# An Antibody Fv Against a Polymerase Beta Nucleotidyltransferase Domain-Containing Protein

Target, a polymerase beta nucleotidyltransferase domain-containing protein from Gammaproteobacteria: MDCGLNERVIRQIQQVMAENPEIGKAILYGSRAKGNYRNGSDIDLTLIADNEASLILDSIYQLDEQLDALFLPYSFDLSILSEIDNSNLVQHIQRVGVVFYQKISKNSVEIS

Starting template, an antibody Fv numbered sequentially along its heavy (H:) and light (L:) chains: VH: EVHLQQSGPELVKPGASVKMSCKTSGYTFTKHSMHWMKQSHGKSLEWIGGIYPKYDEITYNQKFKVRATLTVGRSSSTAYMDLRSLTSEDSAVYYCVRRLFIDGKLSYVWGAGTTVTVSS VL: DIVLTQSPGSLTVSLGQRATISCRASESLTFEGVSFLHWYQQKPGQSPKLLIYRASKLSFGIPARFNGSGSGTDFALTINPVEADDVATYFCQQILSLPRTFGGGTKLEIK

Co-folded model of the target and the binder:
Amino acid sequence: MDCGLNERVIRQIQQVMAENPEIGKAILYGSRAKGNYRNGSDIDLTLIADNEASLILDSIYQLDEQLDALFLPYSFDLSILSEIDNSNLVQHIQRVGVVFYQKISKNSVEIS
Amino acid sequence: EVHLQQSGPELVKPGASVKMSCKTSGYTFTKHSMHWMKQSHGKSLEWIGGIYPKYDEITYNQKFKVRATLTVGRSSSTAYMDLRSLTSEDSAVYYCVRRLFIDGKLSYVWGAGTTVTVSS
Amino acid sequence: DIVLTQSPGSLTVSLGQRATISCRASESLTFEGVSFLHWYQQKPGQSPKLLIYRASKLSFGIPARFNGSGSGTDFALTINPVEADDVATYFCQQILSLPRTFGGGTKLEIK
Repeated sequence: MDCGLNERVIRQIQQVMAENPEIGKAILYGSRAKGNYRNGSDIDLTLIADNEASLILDSIYQLDEQLDALFLPYSFDLSILSEIDNSNLVQHIQRVGVVFYQKISKNSVEIS
Repeated sequence: EVHLQQSGPELVKPGASVKMSCKTSGYTFTKHSMHWMKQSHGKSLEWIGGIYPKYDEITYNQKFKVRATLTVGRSSSTAYMDLRSLTSEDSAVYYCVRRLFIDGKLSYVWGAGTTVTVSS
Repeated sequence: DIVLTQSPGSLTVSLGQRATISCRASESLTFEGVSFLHWYQQKPGQSPKLLIYRASKLSFGIPARFNGSGSGTDFALTINPVEADDVATYFCQQILSLPRTFGGGTKLEIK
């Protein structure tokens, strides 16, 4: 994905998300998803709960602390997709969003 | 307890403007979205627009954007809607609605509505 | 604009019976497993009241006899058992895309 982040940074962020079992998916949006980012652009991520898990505000606070502990030169804008009340933002995410992180499910059995 | 106090009824002539208000008490005005709705007598609702303080954004239904202006008085915890160039089709009840969370569950608080009657 | 079609237009049930109200959308309201659909109750002479948000979640203070279901383009509100206090008009609303739109309403009566 061409979002202005090197692959090592991407993998570090994804690993933090993998340490949070309630997160099923994270979608990148904003300028980094569109490809018109600048050096100071935020990393805009919206979270989707894993299957029947529950994401709450404490999940966001915990994730934010874990990401801060990476000491990356980037600011994160984190949200929970199901709690977004701005239809403009949801439409933006739907239009330009790219999957940044996808949890590997134990029930994902490959038949082919 | 959260209350929305809307301004009183308006009787106006075609072509006039009205400015209605919605005062919030009992909760922090700036944290959650606020919306304006129109309901013509005996009919369903139409969304006019929303105020989203988290994103410093005001959005409109394009149907109303030319004639409606949403503003806020943050120090007074009051939202306003200015509706211009009124016709008989604008006769309706106009609600303000505030989005809240109580015990982790969504709740909407609705004002009692402002009745606008456009007489011909 | 996303059009929401409610059925039936009106519904008459006996006390204690099950009532089911349908809402069909002209486009999917589900994005990444999240359904951007709300249900409201409006009693005569009153402002609307949120019952169900995100298709299936109960709003604060709403009793469990109200149940929302569905995804994609097809949604339902079920009231079981119906009580006298449930005489009202019920609306669905989508909040996925602008402008936010409402269904035409379903009037519930008790015989």

Every structure and every outcome described here was computed by models; none was measured in an experiment.

1. The first variant was L:E32F, in CDR-L1. In the template, L:Glu32 formed a salt bridge with target Lys25 and lay against target Ile27, Ile48 and Leu81. The replacement was predicted to be strongly deleterious, and the model no longer settled on a dependable placement of the antibody. Phenylalanine could suit the greasy neighbors, but it has no charge to pair with Lys25, which is the likely reason for the loss.

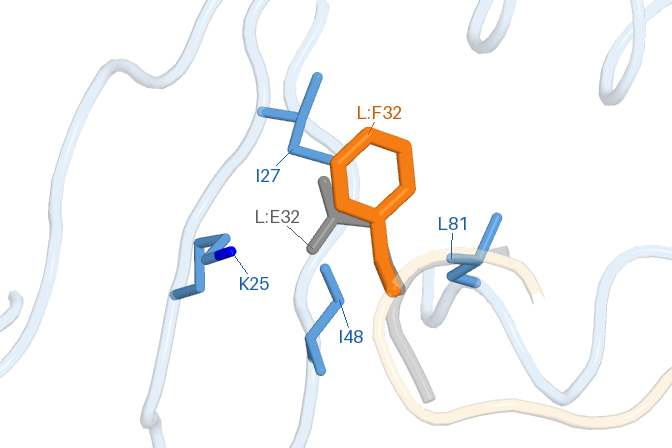
L:E32F, with the old side chain in gray, the new one in orange and target residues Lys25, Ile27, Ile48 and Leu81 in blue. Each close-up shows one of several predicted models, with close polar atoms joined by dashes; the description keeps to bonds found in a majority of the models.

2. The next variant, again built on the starting template, was H:Y108R in CDR-H3. H:Tyr108 made only slight contact with target Asp85. The variant ranked far lower than the template, and its pose was too uncertain to compare contacts. An arginine near an aspartate looks favorable on charge alone, so the contacts do not explain this result.

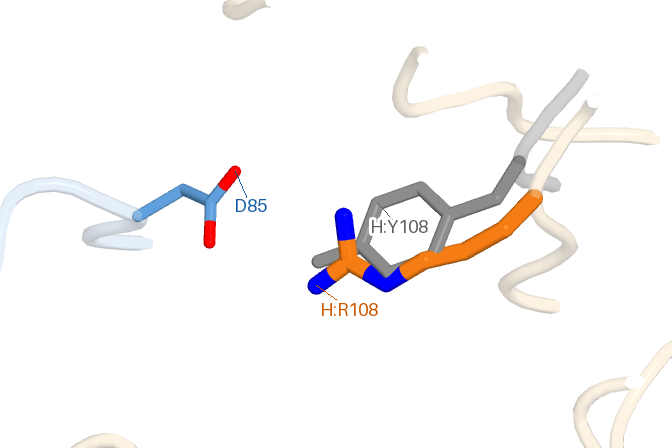
H:Y108R near target Asp85.

3. In CDR-L3, L:L96Q was tried on the same template. L:Leu96 sat at the edge of the interface, grazing target Ser87, Val90, Gln91 and Gln94. This replacement, too, was predicted to be strongly deleterious, without a reliable bound arrangement. Glutamine is polar where leucine is greasy, and that may have cost favorable burial beside Val90.

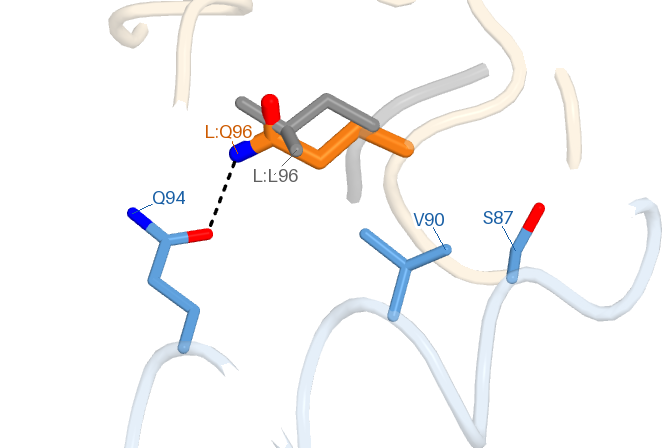
L:L96Q near target Ser87, Val90 and Gln94.

4. L:F36V shortened a CDR-L1 side chain whose aromatic ring rested on target Leu81 and Val90. Against the unchanged starting template, the variant ranked far lower, and the predicted complex lost its definition. Valine is still hydrophobic, so the likely problem is size: it is too small to cover the surface that the phenylalanine had filled.

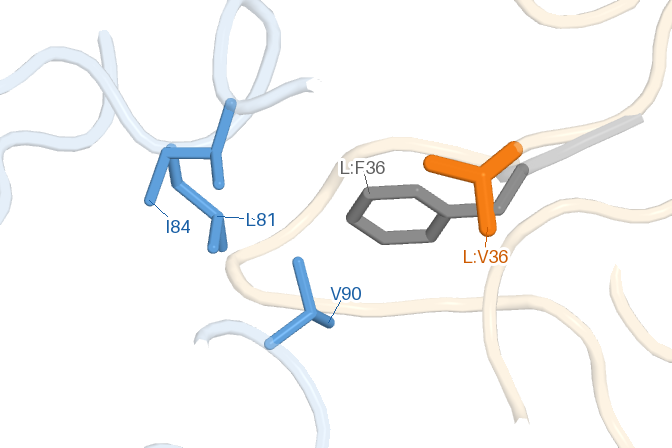
L:F36V near target Leu81, Ile84 and Val90.

5. H:T59D placed an acid in CDR-H2, where H:Thr59 had only brushed target Asn88. The replacement was predicted to be beneficial and was carried forward into the template. H:Asp59 still touched the target lightly, now reaching both Asn86 and Asn88. A carboxylate can hydrogen-bond with asparagine side chains, which may be why it helped, although the contacts changed little.

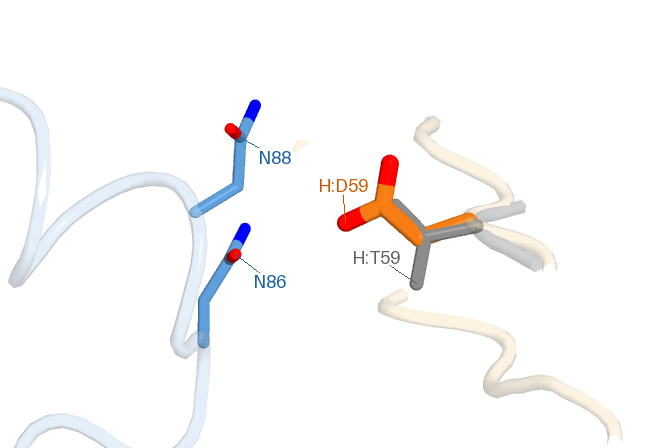
H:T59D near target Asn86 and Asn88.

6. On the template now carrying H:Asp59, L:I95T was tested in CDR-L3. L:Ile95 held target Ser87 through a hydrogen bond from its own backbone. The replacement was predicted to be neutral, and the template stayed as it was. L:Thr95 kept the same backbone bond, which fits the result: the interaction does not depend on the side chain.

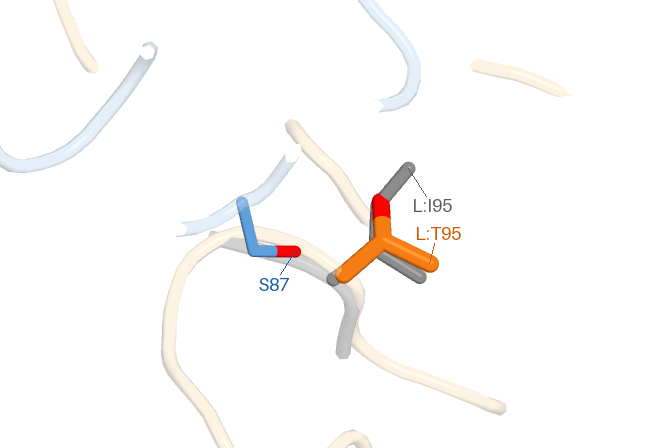
L:I95T near target Ser87.

7. The next variant joined H:Y52H in CDR-H2 with L:S97R in CDR-L3. H:Tyr52 lay against target Asp85 and Asn86, and L:Ser97 against target Gln91. Together the replacements were predicted to be strongly deleterious, so neither was kept. H:His52 touched only Asn86, L:Arg97 still met Gln91, and L:Leu98 lost its contact with Asn88, while H:Tyr108 gained a hydrogen bond to Asp85. The smaller histidine ring may have covered less of the target, but the pair cannot be separated.

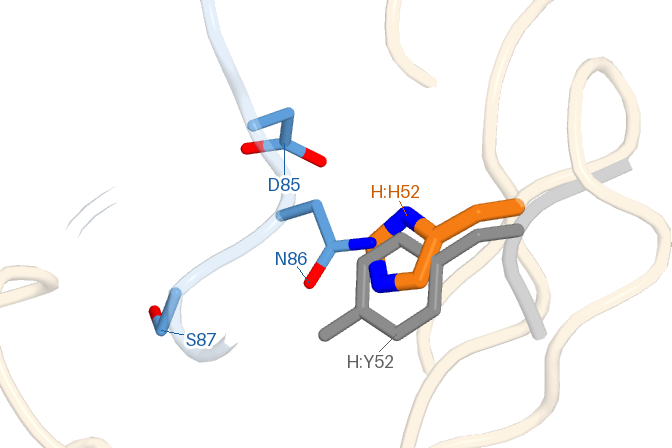
H:Y52H near target Asp85, Asn86 and Ser87.

8. L:L96F returned to the CDR-L3 position where leucine made only marginal contact with target Ser87, Val90, Gln91 and Gln94. The variant ranked higher, and L:Phe96 joined H:Asp59 in the template. The new side chain lay firmly against Val90, Gln91 and Gln94, and the residue's backbone hydrogen-bonded to Gln91. A larger, aromatic surface probably filled this spot better than leucine had.

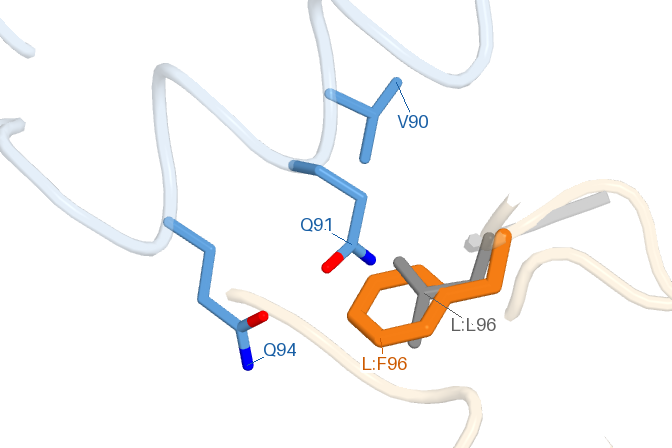
L:L96F near target Val90, Gln91 and Gln94.

9. Two CDR-L3 replacements, L:I95T and L:S97K, were then combined. L:Ile95 supplied the backbone hydrogen bond to target Ser87, and L:Ser97 rested on target Gln91. The pair was predicted to be beneficial, and both entered the template. Each position kept its contact, and H:Tyr108 gained a hydrogen bond to target Asp85. L:I95T had been neutral alone on an earlier template, which hints that lysine mattered more, but this variant does not prove it.

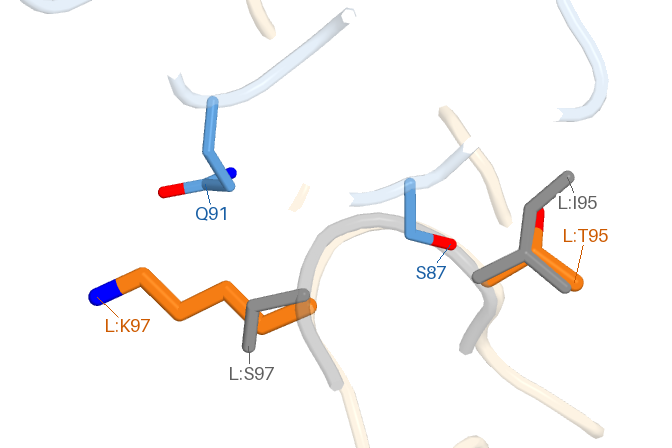
L:I95T and L:S97K near target Ser87 and Gln91.

10. L:K97N exchanged the newly introduced lysine, which lay against target Gln91, for a shorter, uncharged side chain. It was predicted to be deleterious, and L:Lys97 stayed. L:Asn97 still touched Gln91, so the listed contacts do not account for the drop. Lysine's length or positive charge may matter in a way they do not capture.

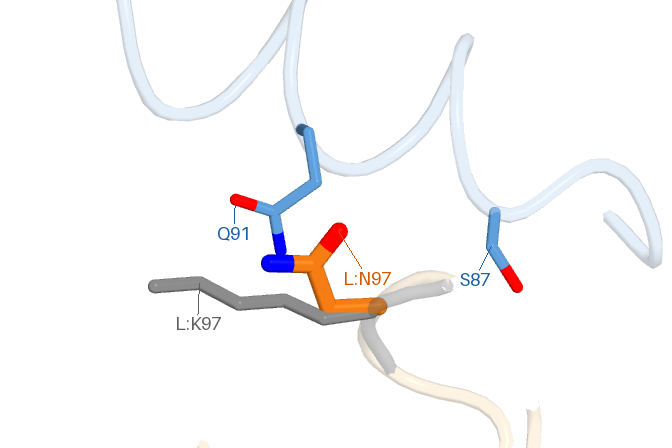
L:K97N near target Ser87 and Gln91.

11. L:F31M replaced a CDR-L1 aromatic ring that covered target Leu81, Ile93 and Gln94. The variant ranked lower than the template. L:Met31 kept all three contacts and added Val90, but nearby L:Glu32 no longer lay against Lys25, and L:Arg54 lost a salt bridge with target Glu83. Methionine is hydrophobic but lacks a ring, so it may have supported this region less well.

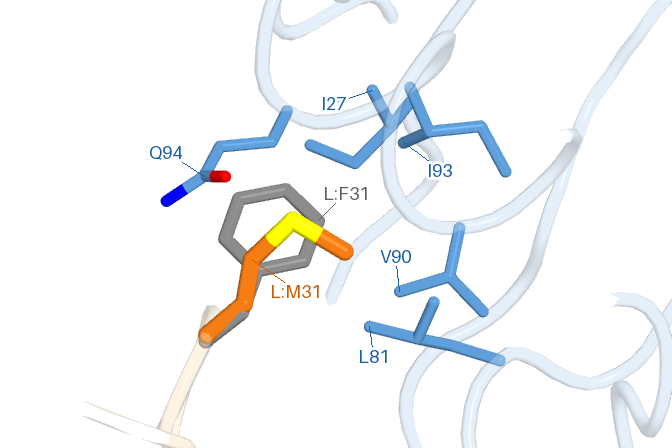
L:F31M near target Ile27, Leu81, Val90, Ile93 and Gln94.

12. H:Y108N in CDR-H3 was paired with L:F96N in CDR-L3. In the template, H:Tyr108 hydrogen-bonded to target Asp85, while L:Phe96 covered target Val90 and hydrogen-bonded to Gln91 through its backbone. The double variant was predicted to be strongly deleterious, with no trustworthy pose. Both changes swapped an aromatic ring for a small polar group, which plausibly hurt, but the share owed to each is unknown.

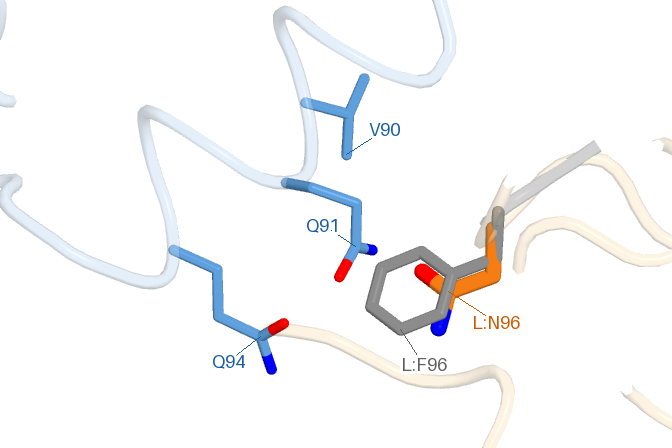
L:F96N near target Val90, Gln91 and Gln94.

13. H:R99N altered a CDR-H3 arginine that formed salt bridges with target Glu83 and Asp85 and hydrogen-bonded to the backbone of Glu83. Despite those contacts, the replacement was predicted to be neutral, and the template kept its arginine. H:Asn99 retained a hydrogen bond to Asp85, H:Tyr108 now lay against Asp85, and L:Arg100 gained a hydrogen bond to Ser87. These contacts may have offset the lost charge pairing.

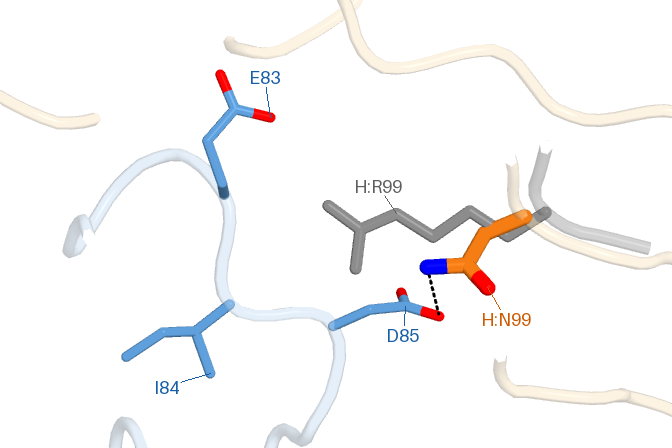
H:R99N near target Glu83, Ile84 and Asp85.

14. L:F31G in CDR-L1 was combined with L:R100I in CDR-L3. L:Phe31 covered target Leu81, Ile93 and Gln94; L:Arg100 formed a salt bridge with target Asp85 and hydrogen-bonded to its backbone. The variant ranked far lower, and its predicted binding arrangement was unreliable. One replacement removed a whole side chain and the other a positive charge facing an acid. Either could be responsible.

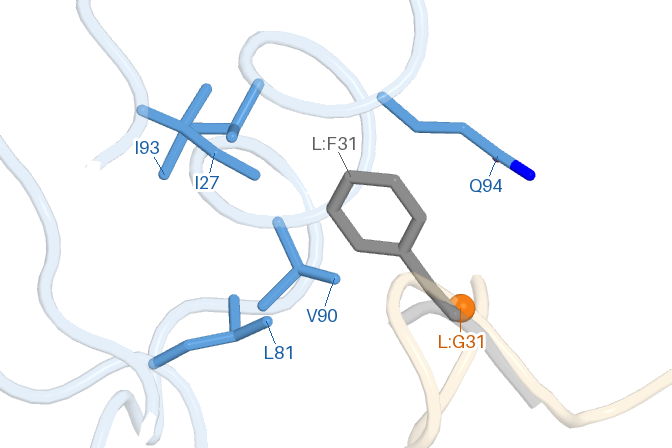
L:F31G near target Ile27, Leu81, Val90, Ile93 and Gln94.

15. H:Y52W in CDR-H2 came with H:R99I in CDR-H3. H:Tyr52 lay against target Asn86, and H:Arg99 made its salt bridges to Glu83 and Asp85. The pair was predicted to be neutral and was not adopted. H:Trp52 kept Asn86 and hydrogen-bonded to the backbone of Asp85, while H:Ile99 merely lay against Asp85. H:His35 and H:Tyr108 lost hydrogen bonds to Asp85, but L:Arg54 and L:Arg100 gained bonds to Ile84's backbone and Ser87. Gains and losses may have balanced.

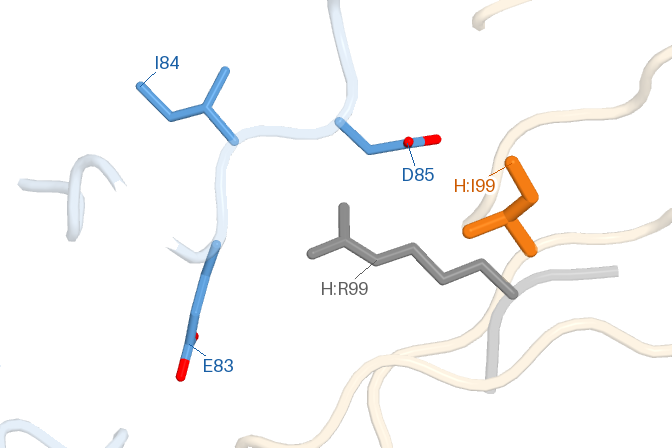
H:R99I near target Glu83, Ile84 and Asp85.

16. H:S33T in CDR-H1 was joined by H:Y108A in CDR-H3. Both original residues hydrogen-bonded to target Asp85. The variant was predicted to be deleterious, leaving the template unchanged. H:Thr33 only skimmed Asp85 and H:Ala108 had no steady contact, although L:Arg100 gained a hydrogen bond to Ser87. Alanine cannot form a side-chain hydrogen bond, a probable part of the cost, but the two effects remain entangled.

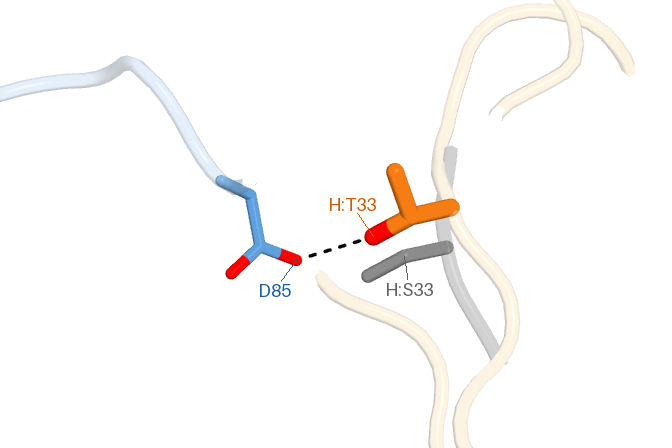
H:S33T near target Asp85.

The overall best design was therefore the template carrying H:T59D, L:L96F, L:I95T and L:S97K, which was predicted to rank far above the start. In its final model, H:Asp59 hydrogen-bonded to target Asn88.

Final design, heavy and light chains: VH: EVHLQQSGPELVKPGASVKMSCKTSGYTFTKHSMHWMKQSHGKSLEWIGGIYPKYDEIDYNQKFKVRATLTVGRSSSTAYMDLRSLTSEDSAVYYCVRRLFIDGKLSYVWGAGTTVTVSS VL: DIVLTQSPGSLTVSLGQRATISCRASESLTFEGVSFLHWYQQKPGQSPKLLIYRASKLSFGIPARFNGSGSGTDFALTINPVEADDVATYFCQQTFKLPRTFGGGTKLEIK

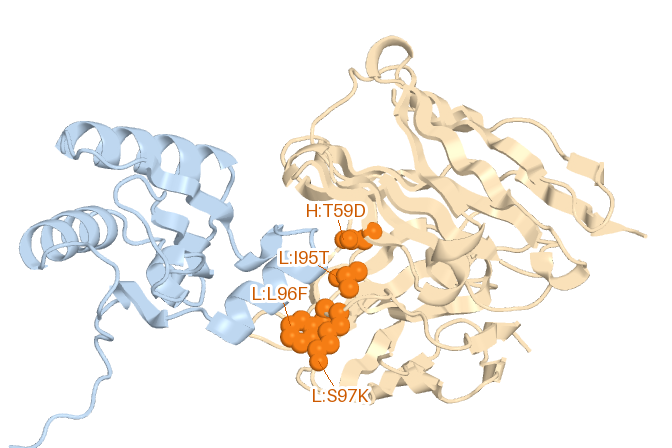
The whole final complex, with the target in pale blue, the binder in pale orange and the side chains that differ from the start as orange spheres.

The predictions favor a binder that answers three features of this target. The first is the hydrophobic patch of Leu81, Val90 and Ile93, which calls for large aromatic side chains. L:Phe36 and L:Phe96 carry much of this role: valine at 36 and glutamine at 96 both fared far worse. L:Phe31 also outperformed methionine. The second is Lys25, which favors an acid; L:Glu32 should not give way to an uncharged ring.

The third is the acidic pair Glu83 and Asp85, met by arginines and hydrogen-bonding groups. Not every contact here is equally critical: H:Arg99 could become asparagine with little predicted change. L:Arg100 looks well suited to Asp85, but it was tested only alongside the loss of L:Phe31. H:Tyr108 is best left alone, since arginine there was strongly unfavorable, and asparagine and alanine failed in company with other changes.

Around Asn86 and Asn88, H:Asp59 was favored over threonine. Beside Gln91, L:Lys97 was favored over asparagine, for reasons the contacts leave open. L:95 tolerated either isoleucine or threonine while its backbone held Ser87. What to avoid, then, is shrinking the aromatic residues, placing polar groups against the greasy patch, or giving up the charge opposite Lys25. Whether the final design binds at all remains unknown until it is tested.